# Side-chain swaps in a minibinder against a TetR family regulator

The target was a TetR family transcriptional regulator from Alteromonadaceae.

Target sequence: MKYAESEVIEKATTLFWQKGFQAAGMRDIQQALDMRPGSIYARFKSKEGLFQLVVEKYVTNSQEKLSIVINADCPLDALRAFFVSELINPEEMRFQRQCLLIKSITELEMLGENGKQSVLDGMSTLKACFKSIVEKAVQTNSLPTSTPVDKAADWLQNQFVGLRTFALMQSDDHAIETMIDKVLIDLKTSWPE

Starting binder sequence: MRFRPENFDEYMKELVRRAQEKVREITKTSGGEDAREKIEEVFREYRREMRELRRLAAEAARQ

Modelled complex:
Amino acid sequence: MKYAESEVIEKATTLFWQKGFQAAGMRDIQQALDMRPGSIYARFKSKEGLFQLVVEKYVTNSQEKLSIVINADCPLDALRAFFVSELINPEEMRFQRQCLLIKSITELEMLGENGKQSVLDGMSTLKACFKSIVEKAVQTNSLPTSTPVDKAADWLQNQFVGLRTFALMQSDDHAIETMIDKVLIDLKTSWPE
Amino acid sequence: MRFRPENFDEYMKELVRRAQEKVREITKTSGGEDAREKIEEVFREYRREMRELRRLAAEAARQ
């Protein structure tokens, strides 16, 4: 992606994160990107085409952050730090606490097949990151070798999504930290059959 | 530091590498709560540096 296109995608990401896909009209997009409709169409083909690039950028940024955890020799401590960083960030706007992909799932019926597929692929890609973290934790003896890696990755992703949604309502950072610690404790325990 | 917009991806990758290396070093020398606090600071620093990098990129695009 060219540098200039990357900046435009960052502005569009903020817009879709704040308003959602459906509520972001063409006028909102023109204003946010400082672009004429013809230029937007020529570069991105449609609002959905722009949204697909936004999703890809969001996933790439998330993968980069998670790679710091995956490469740690103490992956569960690094995972905790990642969760704290994402959920307890005084410099972020409140709407940024919610996962863009989960916000987009509530509008899935309003997306075309390509937009829908981009959201689903993004969720799968991020699950693969959590799976890598669980695998590393087993390899480093932070989790038992009996850990059902694929199920644990799904569960972990679900817990993180839930925490992000909860953080929209919760103003007590200590309550959020307590829930993060509970997630990590439960990750280490026996799994139901 | 001289910022060149065409190298944006390389600057981003370097920030990730620096963070990965810092976490690795902390893990070798610390444990428990001490390691957790230091790793949290690595993520806070990474966010600040990435935000600055994006600010420089935005500034360069307007010129």
């Amino acid at each position: 992606m060219k540098y200039a296109e990357s900046e435009v995608i960052e502005k569009a990401t903020t817009l879709f994160w704040q308003k959602g896909f459906q509520a972001a009209g063409m006028r909102d997009i023109q204003q946010a990107l400082d672009m004429r409709p013809g230029s937007i169409y020529a570069r991105f083909k449609s609002k959905e085409g722009l949204f697909q690039l936004v999703v890809e950028k969001y996933v790439t940024n998330s993968q980069e952050k998670l790679s710091i955890v995956i490469n740690a020799d103490c992956p569960l401590d690094a995972l905790r730090a990642f969760f704290v960083s994402e959920l307890i960030n005084p410099e972020e706007m409140r709407f940024q606490r919610q996962c863009l992909l989960i916000k987009s799932i509530t509008e899935l019926e309003m997306l075309g097949e390509n937009g829908k597929q981009s959201v689903l692929d993004g969720m799968s890609t991020l699950k693969a990151c959590f799976k890598s973290i669980v695998e590393k934790a087993v390899q480093t003896n932070s989790l038992p070798t009996s850990t059902p890696v694929d199920k644990a990755a799904d569960w972990l992703q679900n817990q993180f999504v839930g925490l992000r949604t909860f953080a929209l309502m919760q103003s007590d950072d200590h309550a959020i930290e307590t829930m993060i610690d509970k997630v990590l404790i439960d990750l280490k325990t026996s799994w139901p059959e | 530091m001289r910022f060149r917009p065409e190298n944006f991806d390389e600057y981003m990758k370097e920030l990730v590498r620096r963070a990965q290396e810092k976490v690795r070093e902390i893990t070798k020398t610390s444990g428990g709560e001490d390691a957790r606090e230091k790793i949290e600071e690595v993520f806070r620093e990474y966010r600040r540096e990435m935000r600055e990098l994006r600010r420089l990129a935005a500034e360069a695009a307007r010129q």

All structures and outcomes described here were predicted by computer, and none was measured in an experiment.

## Glutamine 20 to phenylalanine

The first candidate changed the binder's glutamine 20 to phenylalanine and scored far below the starting design, which served as the template until a candidate surpassed it. On the binder's first helix, Gln20 had hydrogen-bonded to target Ser67 and rested against Ile68. The candidate could not be placed reliably on the target. A phenyl ring cannot replace an amide's hydrogen bond, and its bulk may also have fitted poorly.

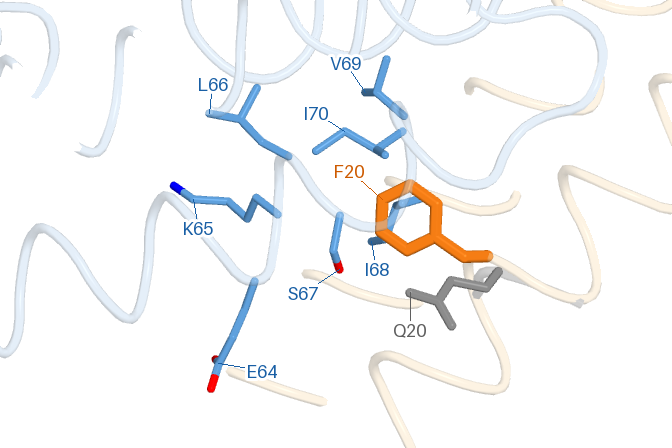
Glutamine 20 to phenylalanine, overlaid on the template's pose near target Ser67 and Ile68, with the old side chain gray, the new one orange and target residues blue. Dashes in these pictures mark polar contacts in a single prediction; only those that persist from model to model count as bonds in the text.

## Alanine 19 to isoleucine

Swapping alanine 19 to isoleucine gave a candidate that scored far below the template. Ala19, on the first helix, had lain against target Ile68, and after the swap no dependable binding arrangement emerged. The helix probably approached too closely here to accommodate a larger, branched side chain.

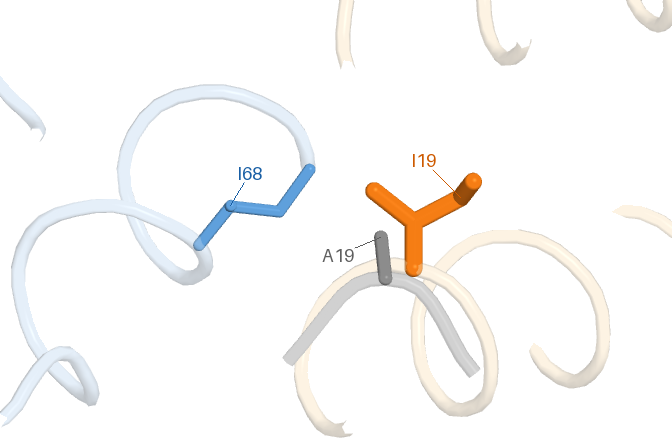
Alanine 19 to isoleucine, beside target Ile68.

## Valine 23 to serine and arginine 36 to aspartate

Together, valine 23 to serine and arginine 36 to aspartate scored far below the template. Val23 had touched target Ala72, while Arg36, on the binder's second helix, had formed a salt bridge with target Asp77. The candidate's position on the target was uncertain. Either losing a nonpolar contact or setting one negative charge against another could have been responsible.

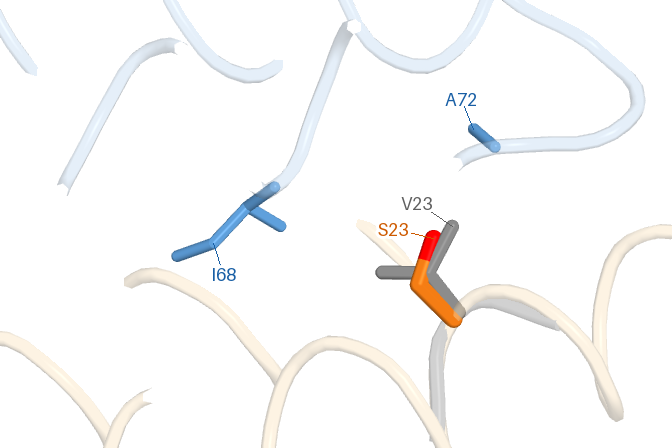
Valine 23 to serine, overlaid on the template's pose near target Ile68 and Ala72.

## Phenylalanine 8 to tyrosine and alanine 57 to leucine

The next candidate combined phenylalanine 8 to tyrosine with alanine 57 to leucine and scored far above the template. On the first helix, Phe8 had only grazed target Ser6, whereas Tyr8 lay against Ser6 and Glu10 and hydrogen-bonded to the latter. On the second helix, Ala57 had scarcely reached target Tyr3, whereas Leu57 met Tyr3, Ser6 and Glu7. Binder Ala61 shifted from target Tyr3 to Glu7.

The added hydroxyl and longer hydrocarbon chain apparently improved the fit around the target's N-terminal helix, although neither swap was tested alone. This candidate became the template.

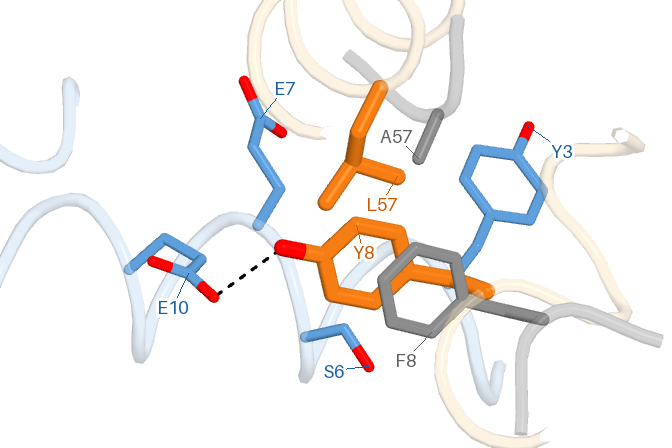
Phenylalanine 8 to tyrosine and alanine 57 to leucine, with target Tyr3, Ser6, Glu7 and Glu10.

## Glutamine 20 to phenylalanine and phenylalanine 43 to tyrosine

Paired with phenylalanine 43 to tyrosine, glutamine 20 to phenylalanine scored far below the new template. Gln20 had contacted target Ser67, Ile68 and Asn71, and Phe43, on the second helix, had nestled among target Ile68, Ala81, Phe82 and Ser85. No trustworthy complex was predicted. Burying a hydroxyl in that largely nonpolar patch could be costly, but Phe20 alone had already caused a large drop, so the effect of Tyr43 remained unknown.

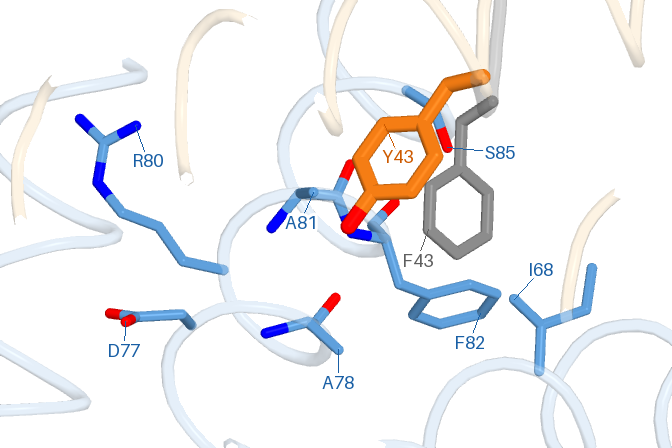
Phenylalanine 43 to tyrosine, overlaid on the template's pose among target Ile68, Ala81, Phe82 and Ser85.

## Threonine 27 to glutamate

With threonine 27 to glutamate, the binder scored above the template. Thr27, late in the first helix, had touched target Cys74. Glu27 lay along Ala72 and Asp73 in the same target loop and hydrogen-bonded to the backbone of Asp73 and Cys74. Binder Arg24 also gained a salt bridge to target Asp73.

Carboxylates readily accept hydrogen bonds from backbone amides, and these bonds, with the new salt bridge, plausibly outweighed repulsion from the nearby aspartate. The template now carried Tyr8, Glu27 and Leu57.

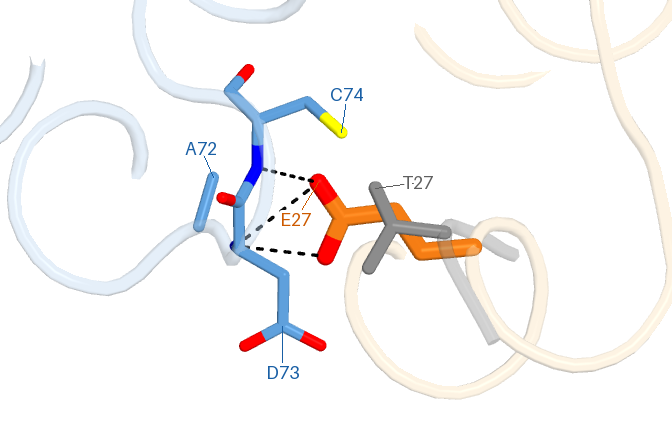
Threonine 27 to glutamate, with target Ala72, Asp73 and Cys74.

## Tyrosine 8 to arginine and arginine 54 to aspartate

A candidate carrying tyrosine 8 to arginine and arginine 54 to aspartate scored below the template. Target Glu10 lost both its hydrogen bond from Tyr8 and its salt bridge with Arg54 on the second helix, and instead faced the negative Asp54. Arg8 hydrogen-bonded to target Ser6 but sat near the target's positive Lys57, whose salt bridge to binder Asp9 disappeared. Both swaps brought like charges together, so either might explain the decline.

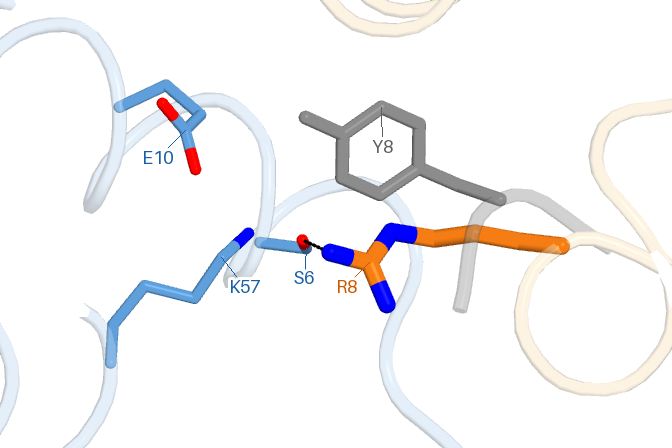
Tyrosine 8 to arginine, with target Ser6, Glu10 and Lys57.

## Lysine 13 to arginine and arginine 48 to methionine

Lysine 13 to arginine, made alongside arginine 48 to methionine, scored about level with the template, which was kept. Binder position 13 only brushed target Glu64 with either side chain. Arg48 had skimmed target Glu91, and Met48 found no lasting partner. Both positions seemed peripheral, and even the loss of binder Arg51's salt bridges to target Glu91 and Glu92 brought no evident penalty.

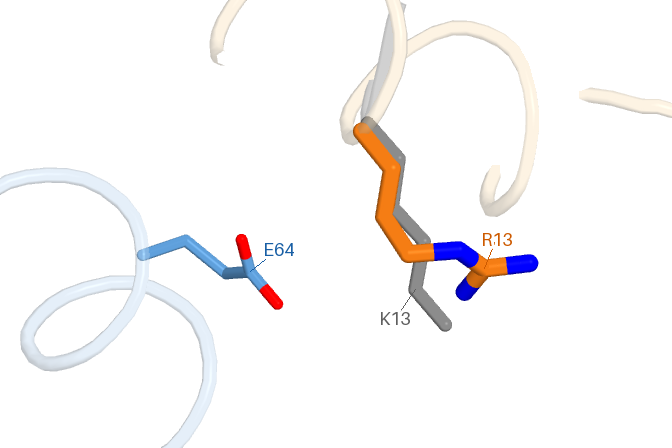
Lysine 13 to arginine, beside target Glu64.

## Valine 16 to glutamine

Changing valine 16 to glutamine put the score below the template's. Val16, on the first helix, had leaned on target Glu64. Gln16 kept that contact, reached target Ile68 and hydrogen-bonded to Ser67 and the Glu64 backbone. However, binder Ala19 and Gln20 both lost contact with target Ile68, and Gln20 moved its hydrogen bond from target Ser67 to Asn71. The longer side chain appeared to gain its contacts by displacing well-placed neighbors.

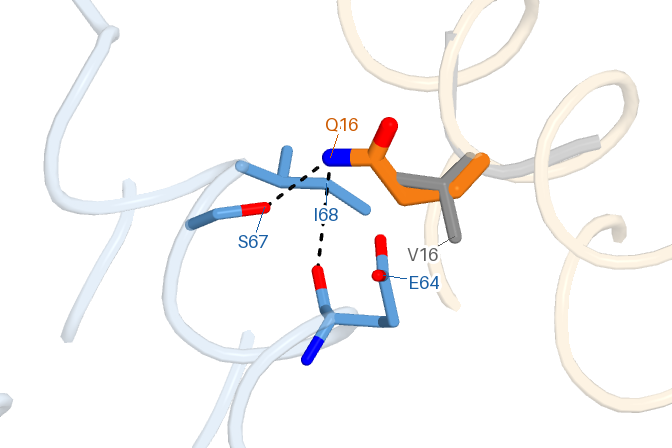
Valine 16 to glutamine, with target Glu64, Ser67 and Ile68.

## Arginine 24 to lysine

The swap of arginine 24 to lysine scored on a par with the template and was not adopted. From the first helix, Lys24 preserved both the salt bridge to target Asp73 and the hydrogen bond to the target's Asn71 backbone, although it came near target Lys136. Either positive side chain seemed adequate.

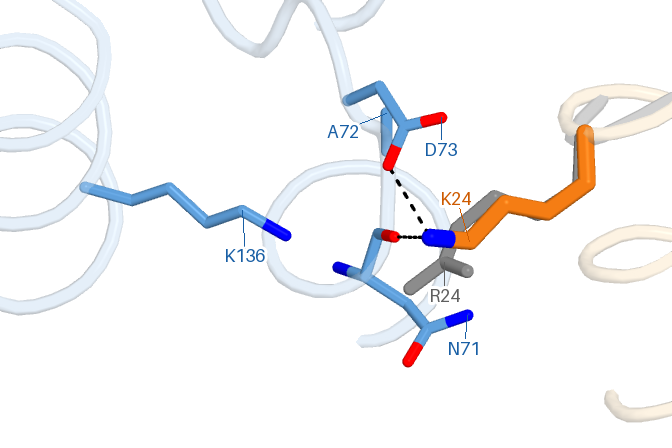
Arginine 24 to lysine, with target Asn71, Asp73 and Lys136.

## Alanine 58 to phenylalanine

Alanine 58 to phenylalanine left the score about the same, and the template stayed in place. Ala58, late in the second helix, had hardly reached target Glu7, while Phe58 spread across Glu7, Glu10 and Lys11. Binder Arg54 gained a hydrogen bond to target Thr14, but binder Glu6 left target Tyr3 and binder Arg24 lost its bond to target Asn71. The gains and losses may have canceled.

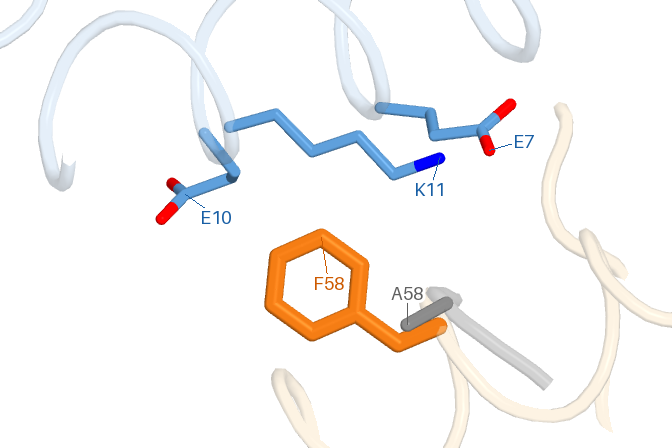
Alanine 58 to phenylalanine, with target Glu7, Glu10 and Lys11.

## Glutamate 6 to tryptophan and arginine 54 to lysine

Combining glutamate 6 to tryptophan with arginine 54 to lysine roughly matched the template's score, and neither swap was retained. Glu6, in a binder loop, had touched target Tyr3, but Trp6 made no persistent contact. Lys54 stayed against target Glu10 without arginine's salt bridge. Neither lost interaction appeared essential.

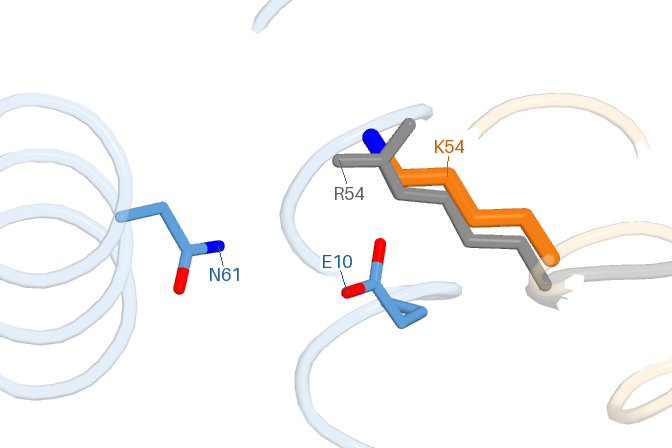
Arginine 54 to lysine, with target Glu10 and Asn61.

## Tyrosine 8 to isoleucine and tyrosine 46 to histidine

The candidate with tyrosine 8 to isoleucine and tyrosine 46 to histidine scored about even with the template and did not replace it. Ile8 still covered target Ser6 and Glu10, though without a hydrogen bond. On the second helix, His46 only grazed target Lys65, where Tyr46 had rested. Tyrosine thus seemed dispensable at both sites, although new contacts, including binder Met12 against target Glu10, may have compensated.

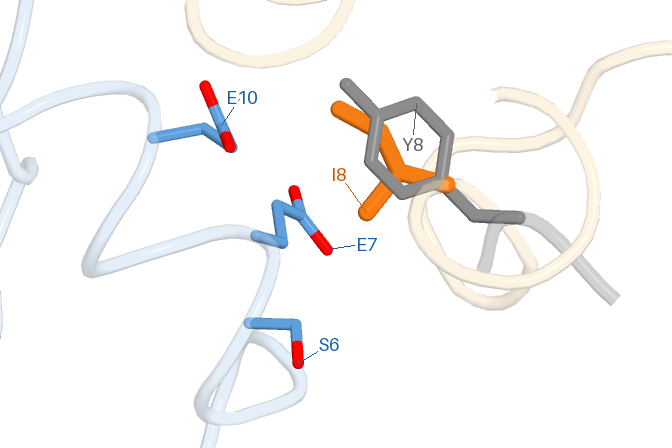
Tyrosine 8 to isoleucine, with target Ser6, Glu7 and Glu10.

## Tyrosine 46 to aspartate

Tyrosine 46 to aspartate scored below the template. Tyr46 had lain against target Lys65, but Asp46 formed no salt bridge with that lysine and merely brushed target Ile68. Binder Phe43 and Arg47 also lost contact with target Ser85. A short carboxylate is costly to shield from water without a partner, which may explain why it fared worse than the histidine-bearing candidate.

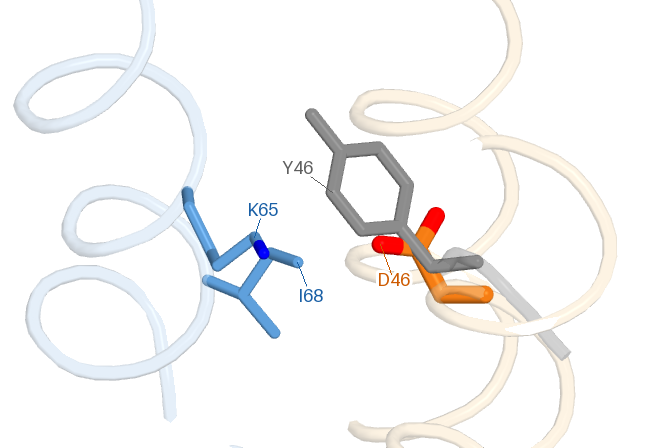
Tyrosine 46 to aspartate, with target Lys65 and Ile68.

## Arginine 44 to phenylalanine

After the swap of arginine 44 to phenylalanine, the score was essentially unchanged, so the template stood. Arg44, on the second helix, had no regular target partner, whereas Phe44 reached target Val84. Other contacts shifted too, with binder Pro5 and Glu6 leaving target Tyr3. The added nonpolar contact brought no clear net benefit.

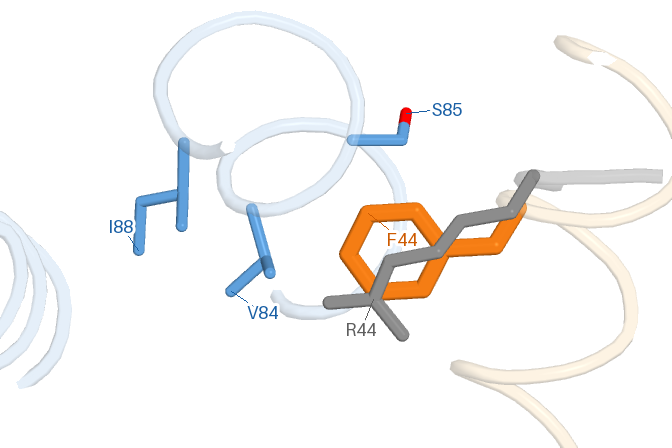
Arginine 44 to phenylalanine, with target Val84, Ser85 and Ile88.

## Arginine 24 to histidine and phenylalanine 43 to leucine

Made together, arginine 24 to histidine and phenylalanine 43 to leucine scored below the template. His24, shorter and usually uncharged, lost the salt bridge to target Asp73 and the bond to the target's Asn71 backbone. Leu43 kept most of phenylalanine's neighbors but no longer reached target Val69. A looser hold on the loop, poorer filling of the nonpolar patch, or both could account for the result.

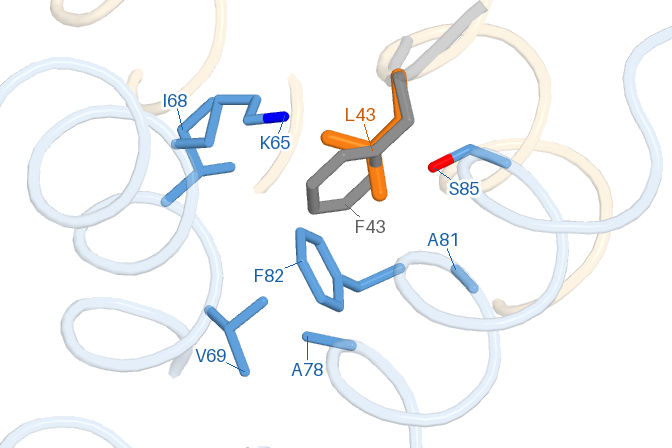
Phenylalanine 43 to leucine, among target Ile68, Val69, Ala81, Phe82 and Ser85.

## Glutamate 27 to arginine

Swapping glutamate 27 to arginine produced a score far below the template's. Glu27 had hydrogen-bonded to the backbone of target Asp73 and Cys74, and with Arg27 the binder had no reliable placement. Although arginine complements the aspartate's charge, its side chain cannot accept those bonds. Threonine had been tolerated without them, so arginine's length or its charge near binder Arg24 probably contributed as well.

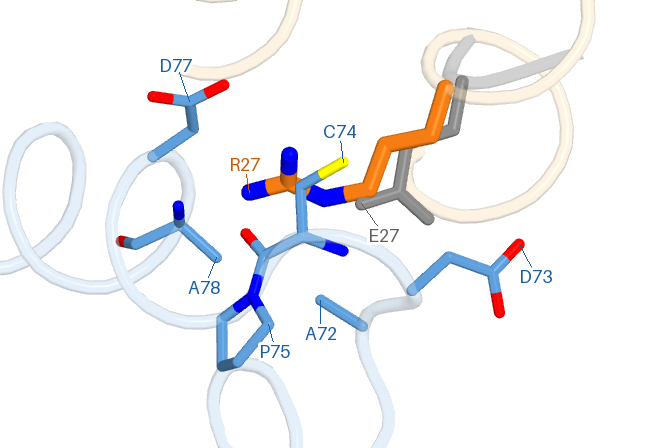
Glutamate 27 to arginine, overlaid on the template's pose near target Ala72, Asp73 and Cys74.

## The design with Tyr8, Glu27 and Leu57

The best design carried phenylalanine 8 to tyrosine, threonine 27 to glutamate and alanine 57 to leucine. It scored far above the starting binder, and its interface was predicted with confidence.

Final binder sequence: MRFRPENYDEYMKELVRRAQEKVREIEKTSGGEDAREKIEEVFREYRREMRELRRLLAEAARQ

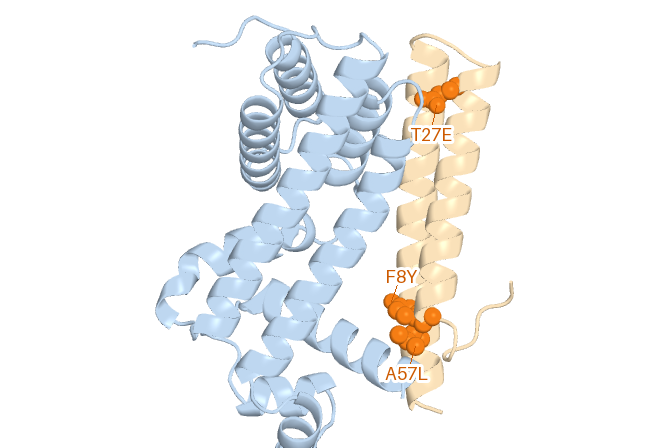
The whole final complex, with the target pale blue, the binder pale orange and the side chains that differ from the start as orange spheres.

At the target's N-terminal helix, the predictions favored substantial, uncharged side chains at binder positions 8 and 57, namely tyrosine and leucine, with isoleucine tolerated at 8 in a paired swap. Arginine or lysine at binder position 54 suited target Glu10. At the target loop from Ala72 to Cys74, they favored a hydrogen-bond acceptor, glutamate, at binder position 27, supported by arginine or lysine at 24.

Between these sites, the favored binder kept compact Val16 and Ala19, hydrogen-bonding Gln20 and a ring at position 46. It also kept Phe43 in the nonpolar patch and Arg36 opposite target Asp77, although neither was varied alone.

The predictions disfavored larger side chains at binder positions 16 and 19, phenylalanine at 20, arginine at 27 and aspartate at 46, as well as paired swaps that turned a salt bridge into a meeting of like charges. Extra aromatic contacts at 44 or 58 offered no predicted advantage.